An arginine on the first helix of the target, a putative 4-hydroxy-4-methyl-2-oxoglutarate aldolase, stood out as a long, charged side chain in a helical site rich in alanines. A 64-residue minibinder was varied against this site step by step, with each variant compared with the parent, the best design up to that point. All structures and outcomes here were computed by a structure prediction model rather than measured, and real binding may differ.

Target sequence: MSAPAERTRAELLERLQRVDLPTLGHHLEQGFVSPAIRRLGQPRRMAGTAATLALDTPDATAVNRALVALRPGEVLVVDMGGDHRHAAIGAVTAAAARARGATGILVDGVVTDVDALMDMSSGMPVHARGTSCLTTKRLDGRGGRHQVPVDIGGVRVAPGDIVLGDANGVIALPPASLAAVVHQAEVSDAAEPGLIQRIRAGEDLRTLLHLG

Starting binder: MSEYIKKNVELAKRLFAEYLEEAKNDPKATEEDVEFLLALYDALEQSVEKGNDAIIVSLAQYLA

A model of the two together, with the target as the first chain:
């Protein structure tokens, strides 16, 4: 009747939606994208599975092909091959990603149309290195490889990896790696409000904080 | 290994075996579902080998 493996995997992403990302940082050392990649779009949580694009040239047609292939719940992950000058993502591409049901965009490079990306109607969290007026070009679409492993801010990201992002940054990891720590992260999150309340009430920090 | 940790390893291994068997008999189970289960089992085995009790408990809870 049920598919326990499928339910277990689906429940993981739901649980990770509610886990504070820095709390995962208490239990993990790998998968943390460079802090040079910052949130530049809608100030909302990014959470989904990676749909990867590796660009060898600033090819807008290759970007468009990846956009059409997006599925609901995916995060578009773009490796610009070291190109930090050409913006691959702007207002139109973010709108297209949203129309396909994408839950975020992550670019190791620059974006454009930042006012539109930050506007409430965008509904799209975008993480990138910065902004530029210089854009990709309408080339032949051969400048990109879709659904291959990519390098994003010092992290190797494979298609289907879970991508999580907030104001602090981005985590990208295989599902099993996150499953291994999600319970610990949930326990830590649940304890934090009570600890803060005790600190604010003036309880002795020597009993509340880890001192070794 | 403590009795508590041994119980969590036993629970995790039992649930993994059950879920893998169910996936093998389910025509709608995908390769990704099976690969996910196998990756969880590998993570459990490595955690037992390294004595990482926190991950052992987390994986057992995740499967339960």
């Amino acid at each position: 009747m049920s598919a326990p493996a499928e339910r277990t995997r689906a429940e993981l992403l739901e649980r990770l939606q509610r886990v504070d990302l820095p709390t995962l940082g208490h239990h993990l050392e790998q998968g943390f994208v460079s802090p040079a990649i910052r949130r530049l779009g809608q100030p909302r949580r990014m959470a989904g599975t990676a749909a990867t694009l590796a660009l060898d040239t600033p090819d807008a047609t290759a970007v468009n092909r990846a956009l059409v292939a997006l599925r609901p719940g995916e995060v578009l992950v773009v490796d610009m091959g070291g190109d930090h000058r050409h913006a691959a993502i702007g207002a139109v591409t973010a709108a297209a990603a949203r129309a396909r049901g994408a839950t975020g965009i992550l670019v190791d490079g620059v974006v454009t149309d930042v006012d539109a990306l930050m506007d409430m109607s965008s509904g799209m969290p975008v993480h990138a290195r910065g902004t530029s007026c210089l854009t990709t070009k309408r080339l032949d679409g051969r400048g990109g490889r879709h659904q291959v492993p990519v390098d994003i801010g010092g992290v190797r990201v494979a298609p289907g990896d879970i991508v999580l992002g907030d104001a602090n940054g981005v985590i990208a990891l295989p599902p099993a790696s996150l499953a291994a720590v999600v319970h610990q992260a949930e326990v830590s999150d649940a304890a934090e409000p009570g600890l803060i309340q005790r600190i604010r009430a003036g309880e002795d920090l020597r009993t509340l904080l880890h001192l070794g | 290994m403590s009795e508590y940790i041994k119980k969590n390893v036993e629970l995790a291994k039992r649930l993994f075996a059950e879920y893998l068997e169910e996936a093998k008999n389910d025509p709608k189970a995908t390769e990704e579902d099976v690969e996910f289960l196998l990756a969880l089992y590998d993570a459990l085995e490595q955690s037992v080998e390294k004595g990482n009790d926190a991950i052992i408990v987390s994986l057992a809870q995740y499967l339960a």

That arginine, Arg9, began in a salt bridge with Asp33 on the binder's second helix, beside binder Phe36. The binder's first helix touched target Pro4, while its third ran along the target helix bearing Ala179, Ala180 and His183.

## Step 1: Y62S

The edit Y62S, in the third helix, made the design more likely to bind, by the model. Tyr62 had hydrogen-bonded to the backbone of target Thr8 and rested against Thr8, Leu12, Ala179 and Val182, whereas serine only grazed the site. Binder Ala54 and Ile55 now met target Gln184 and Ala180, and Glu32 paired with target Arg71, although Phe36 and Gln61 each lost a contact. Removing the ring may have let the helix settle closer. Ser62 was carried forward.

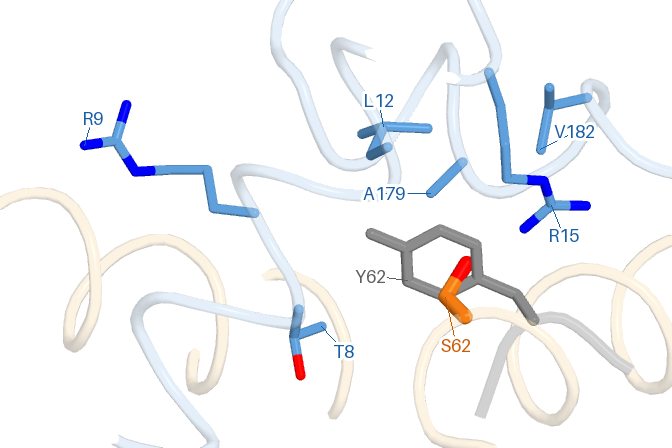
Y62S near target Thr8, Leu12 and Ala179, with the old side chain gray, the new one orange and target residues blue. The close-ups each come from a single predicted structure, whose polar contacts are dashed; the text follows the consensus of the predictions, so the two can differ.

## Step 2: D33E, F36G and A64P

Combining D33E, F36G and A64P left binding far less likely, and the model could not place the binder reliably. Glycine removed the ring that had covered target Thr8, Arg9, Leu12 and Pro175, and it also tends to loosen helices. That was a plausible cause, though inseparable from the longer acid at 33 and the proline at the binder's tail.

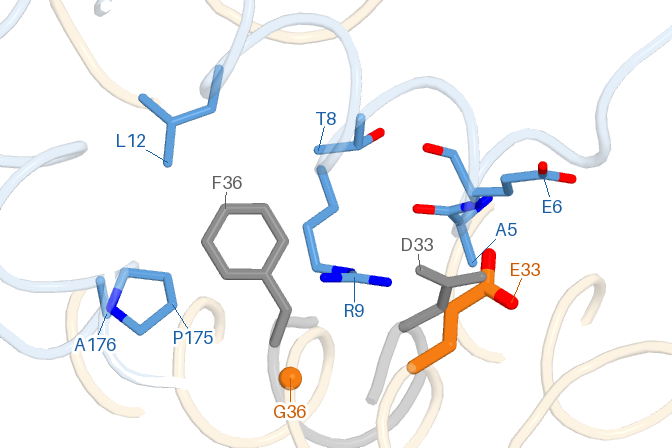
F36G and D33E laid onto the parent's pose, near target Ala5, Arg9, Leu12 and Pro175.

## Step 3: S58V

With S58V alone, the model judged the design far less likely to bind. Ser58, on the third helix, had hydrogen-bonded to the target backbone at Ala179, Ala180, Val182 and His183. Valine has no hydroxyl and adds branched bulk, which probably explained why no dependable pose emerged. Serine stayed.

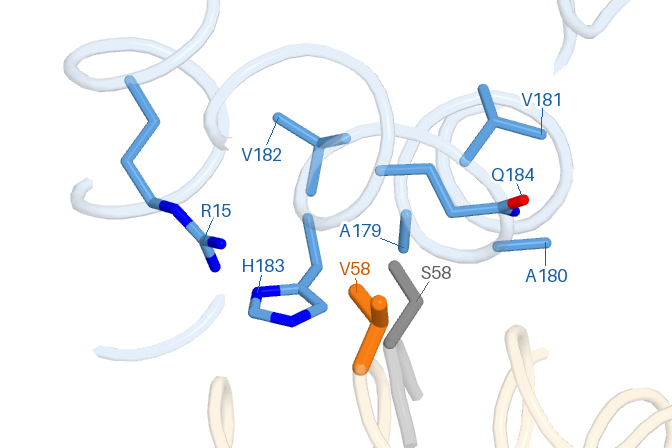
S58V laid onto the parent's pose, beside target Ala179 through Gln184.

## Step 4: Q61G

Q61G left the predicted chance of binding about the same. Gln61 had leaned on target His183 and hydrogen-bonded to it, while glycine merely brushed target Arg15. The glutamine's contacts apparently added little on balance, and the parent was retained.

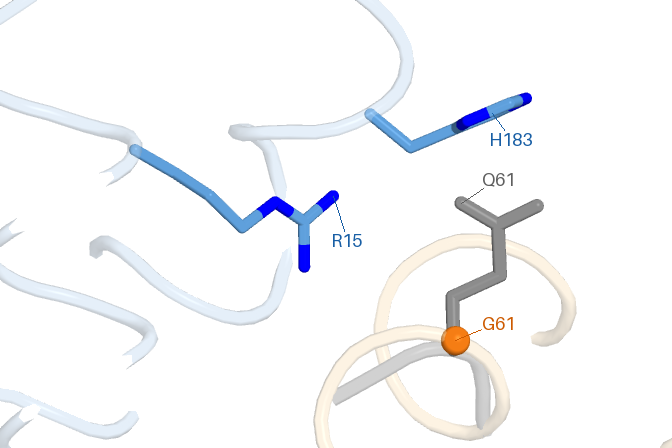
Q61G with target Arg15 and His183.

## Step 5: Y19H

After Y19H, in the first helix, binding was much less likely according to the model. Tyr19 had lain against target Pro4, and the variant had no trustworthy placement. Aromatic rings pair well with proline, so the smaller, more polar histidine may have been a poorer partner, though this contact alone hardly explained so large a drop.

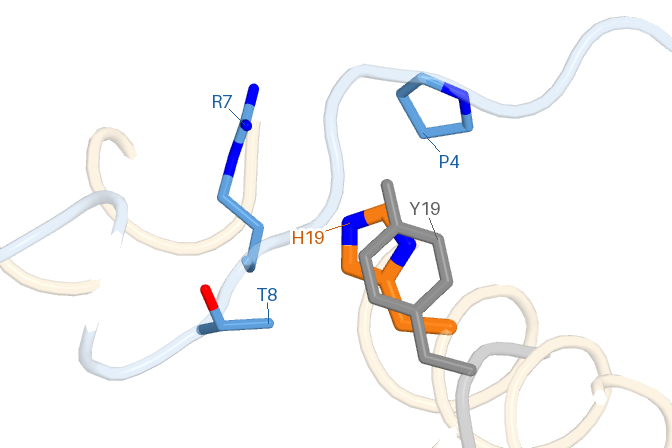
Y19H near target Pro4, Arg7 and Thr8.

## Step 6: L40M

The L40M variant was about as likely to bind as the parent, by the model. Both side chains reached from the second helix to target Ala176, which binder Phe36 now touched again too. Either medium-sized hydrophobic residue seemed adequate, and Leu40 was kept.

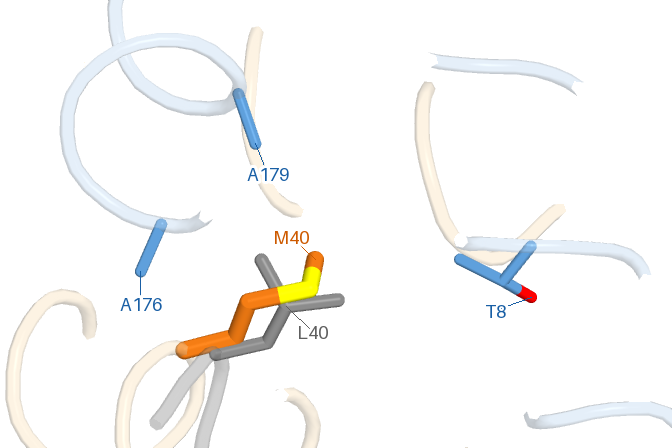
L40M beside target Thr8, Ala176 and Ala179.

## Step 7: D33K, F36Y and A54T

The model rated D33K, F36Y and A54T together as far less likely to bind, and found no convincing pose. Lysine put a positive charge where Asp33 had paired with target Arg9. Tyrosine added a hydroxyl to a well-packed ring, and threonine enlarged the residue facing target Gln184. Charge repulsion was a reasonable suspect, but any of the three could have contributed.

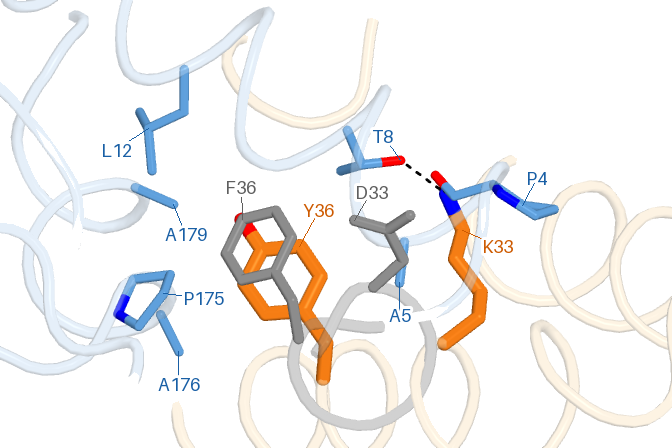
F36Y and D33K near target Ala5, Thr8, Leu12 and Pro175.

## Step 8: E32Q, F36Y and L40Y

E32Q, F36Y and L40Y, all on the second helix, sharply lowered the predicted likelihood of binding. Glutamine lacked the charge for the salt bridge to target Arg71, and the tyrosines may have crowded the surface around target Pro175 and Ala176. With the pose uncertain and F36Y never tried alone, no single edit could be blamed.

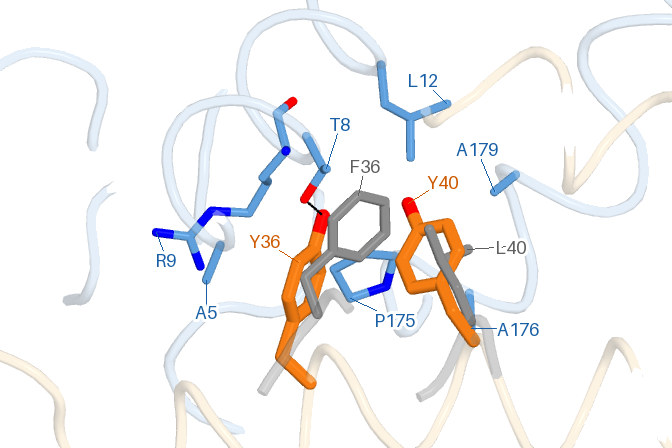
F36Y and L40Y near target Leu12, Pro175 and Ala176.

## Step 9: A39I

A39I made the design far less likely to bind in the model's estimate. Ala39, on the second helix, had only skimmed target Ala176, yet the isoleucine variant could not be positioned with confidence. Lost contacts did not explain this; perhaps there was no room for a branched side chain.

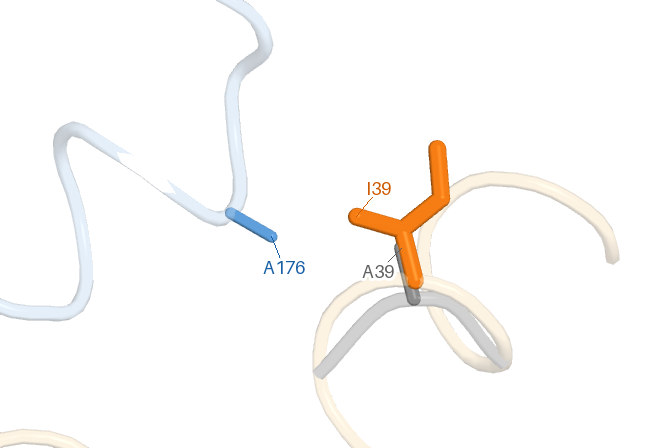
A39I laid onto the parent's pose, next to target Ala176.

## Step 10: D33E, Q61T and S62V

With D33E, Q61T and S62V, the design became far more likely to bind, by the model. Thr61 stayed against target His183 and formed hydrogen bonds to target Arg15, including one through its backbone. Val62 packed against target Ala179, a compact hydrophobic match that serine had not provided. Glu33 gave up the salt bridge to target Arg9 and hydrogen-bonded to target Ser2 instead. This step could not apportion the credit, and all three edits entered the new parent.

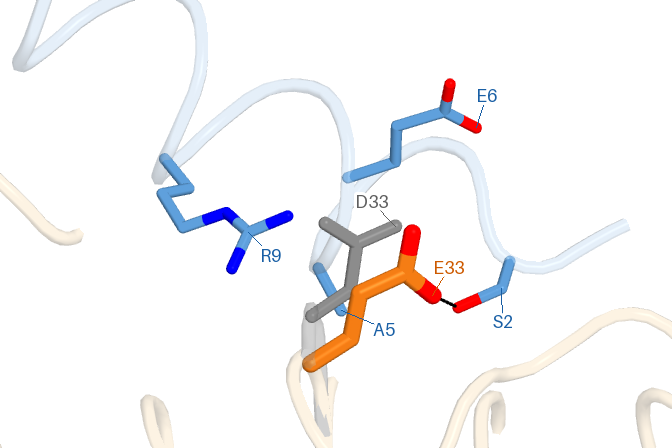
D33E among target Ser2, Ala5, Glu6 and Arg9.

## Step 11: E22D, D26E and I55L

Predicted binding became far less likely with E22D, D26E and I55L, and no reliable pose remained. In the parent, Glu22 had lightly touched target Pro4, and Ile55 had sat on target Ala180. Asp26, in a binder loop, had hydrogen-bonded to the backbone of target Met1 and Ser2. Each edit preserved charge or hydrophobicity, suggesting that length or shape mattered at one or more of these positions.

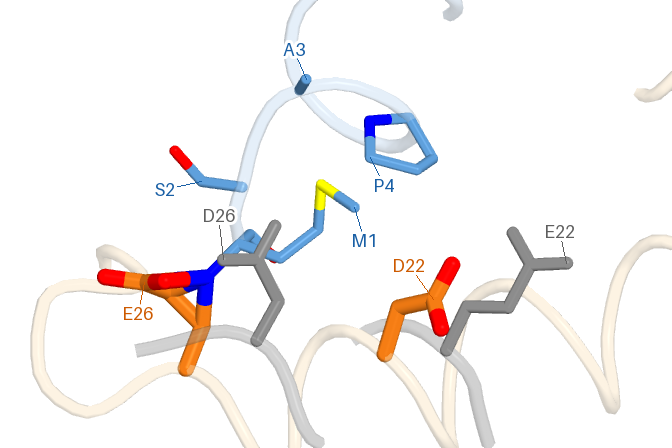
D26E and E22D near target Met1 through Pro4.

## Step 12: D26Q

D26Q on its own was less likely to bind, the model indicated. Glutamine kept no steady hold on the target's first residues, and binder Tyr19 lost target Pro4. New contacts from Glu33 and Leu37 to target Thr8 evidently did not compensate. A short carboxylate may have suited the target's exposed backbone better, and Asp26 remained.

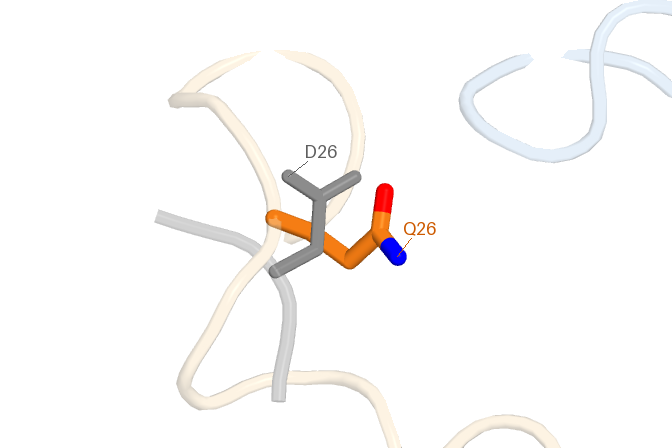
D26Q with the parent laid onto the new pose and no target residue near enough to draw.

## Step 13: I55Q, T61K and V62Y

The third-helix edits I55Q, T61K and V62Y gave a design that the model found far less likely to bind. Gln55 added a contact with target Val181, and Tyr62 reached target Leu12 and Val182. Lys61, however, lost the hydrogen bonds to target Arg15, a residue of like charge. The binder shifted, pulling Glu33 off target Ala5 and Glu6. Both the lost bonds and the added bulk may have mattered.

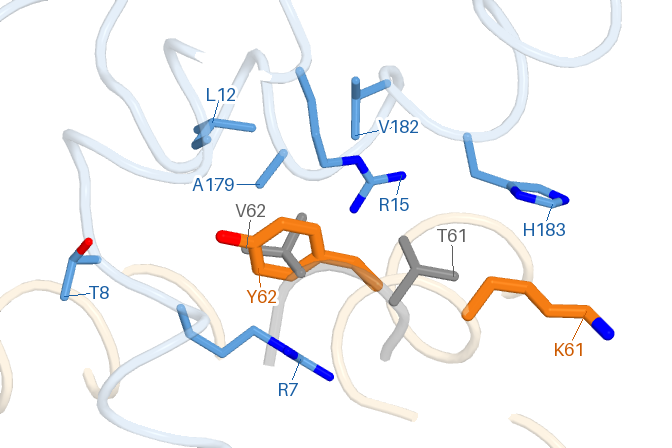
V62Y and T61K near target Leu12, Arg15, Val182 and His183.

## Step 14: A39D, L59I and V62Y

A39D, L59I and V62Y made binding much less likely, by the model. Asp39 placed a charge near target Ala176, Ile59 lost leucine's contact with target Ala179, and Tyr62 extended to target Thr8 and Val182. The pose moved again, taking binder Phe36 from target Arg9 and Leu12 toward Ala176 and Ala179. Tyrosine acting as a wedge would fit steps 1 and 13, although it was not isolated here.

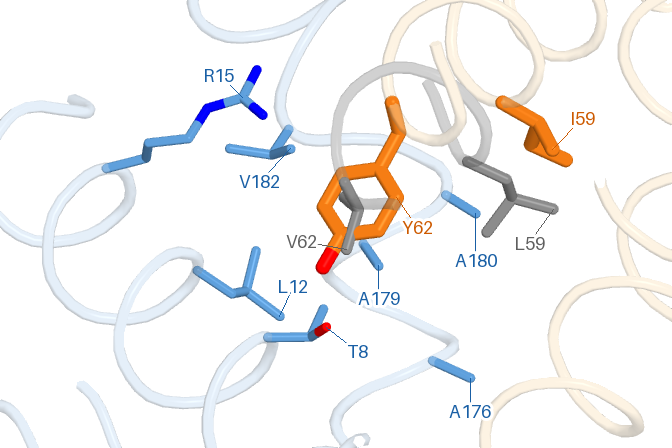
V62Y and L59I near target Thr8, Ala179, Ala180 and Val182.

## Step 15: E33D

E33D, a return to the starting residue, was more likely to bind according to the model and was kept. Aspartate gave up the hydrogen bond to target Ser2, but restored the salt bridge with Arg9 and no longer sat close to the negative Glu6. The shorter acid seemed better placed between these target charges. This also suggested that the gain in step 10 had come from Q61T, S62V or both.

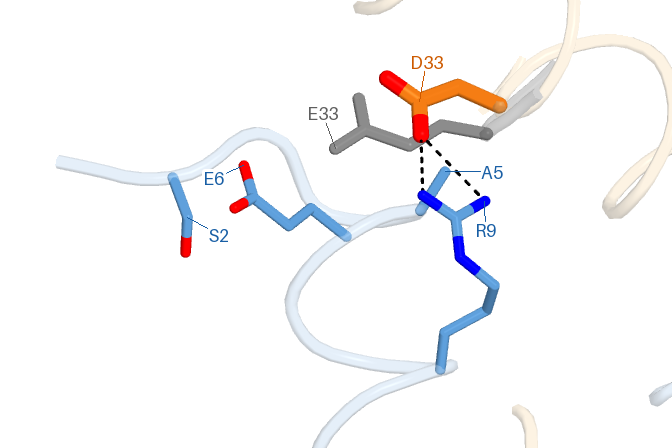
E33D with target Ser2, Ala5, Glu6 and Arg9.

## What the predictions favored

The best design overall: MSEYIKKNVELAKRLFAEYLEEAKNDPKATEEDVEFLLALYDALEQSVEKGNDAIIVSLATVLA

It differed from the start only by Q61T and Y62V, yet the model placed it confidently and rated it far more likely to bind.

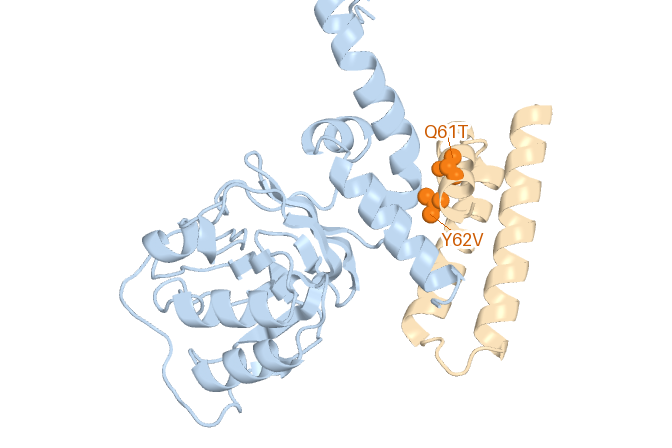
The whole final complex, with the target pale blue, the binder pale orange and side chains that differ from the start as orange spheres.

On the binder's second helix, the predictions favored a short acid at 33 for target Arg9, phenylalanine at 36 against target Leu12 and Pro175, alanine at 39, and leucine or methionine at 40. On the third, they favored serine at 58 to bond with the target backbone, along with threonine at 61 facing target Arg15 and a compact valine at 62. Binder Ile55 and Leu59 covered the neighboring target alanines, while Tyr19 and Asp26 were preferred near the target's amino terminus.

The clearest things to avoid were branched hydrophobic residues at 39 or 58, tyrosine at 62, histidine at 19 and glutamine at 26. Lysine facing the target's arginines and replacements for Phe36 also fared poorly, though only in combined edits. Overall, the model preferred compact side chains against this alanine-rich surface, with polar groups positioned to meet its backbone and arginines.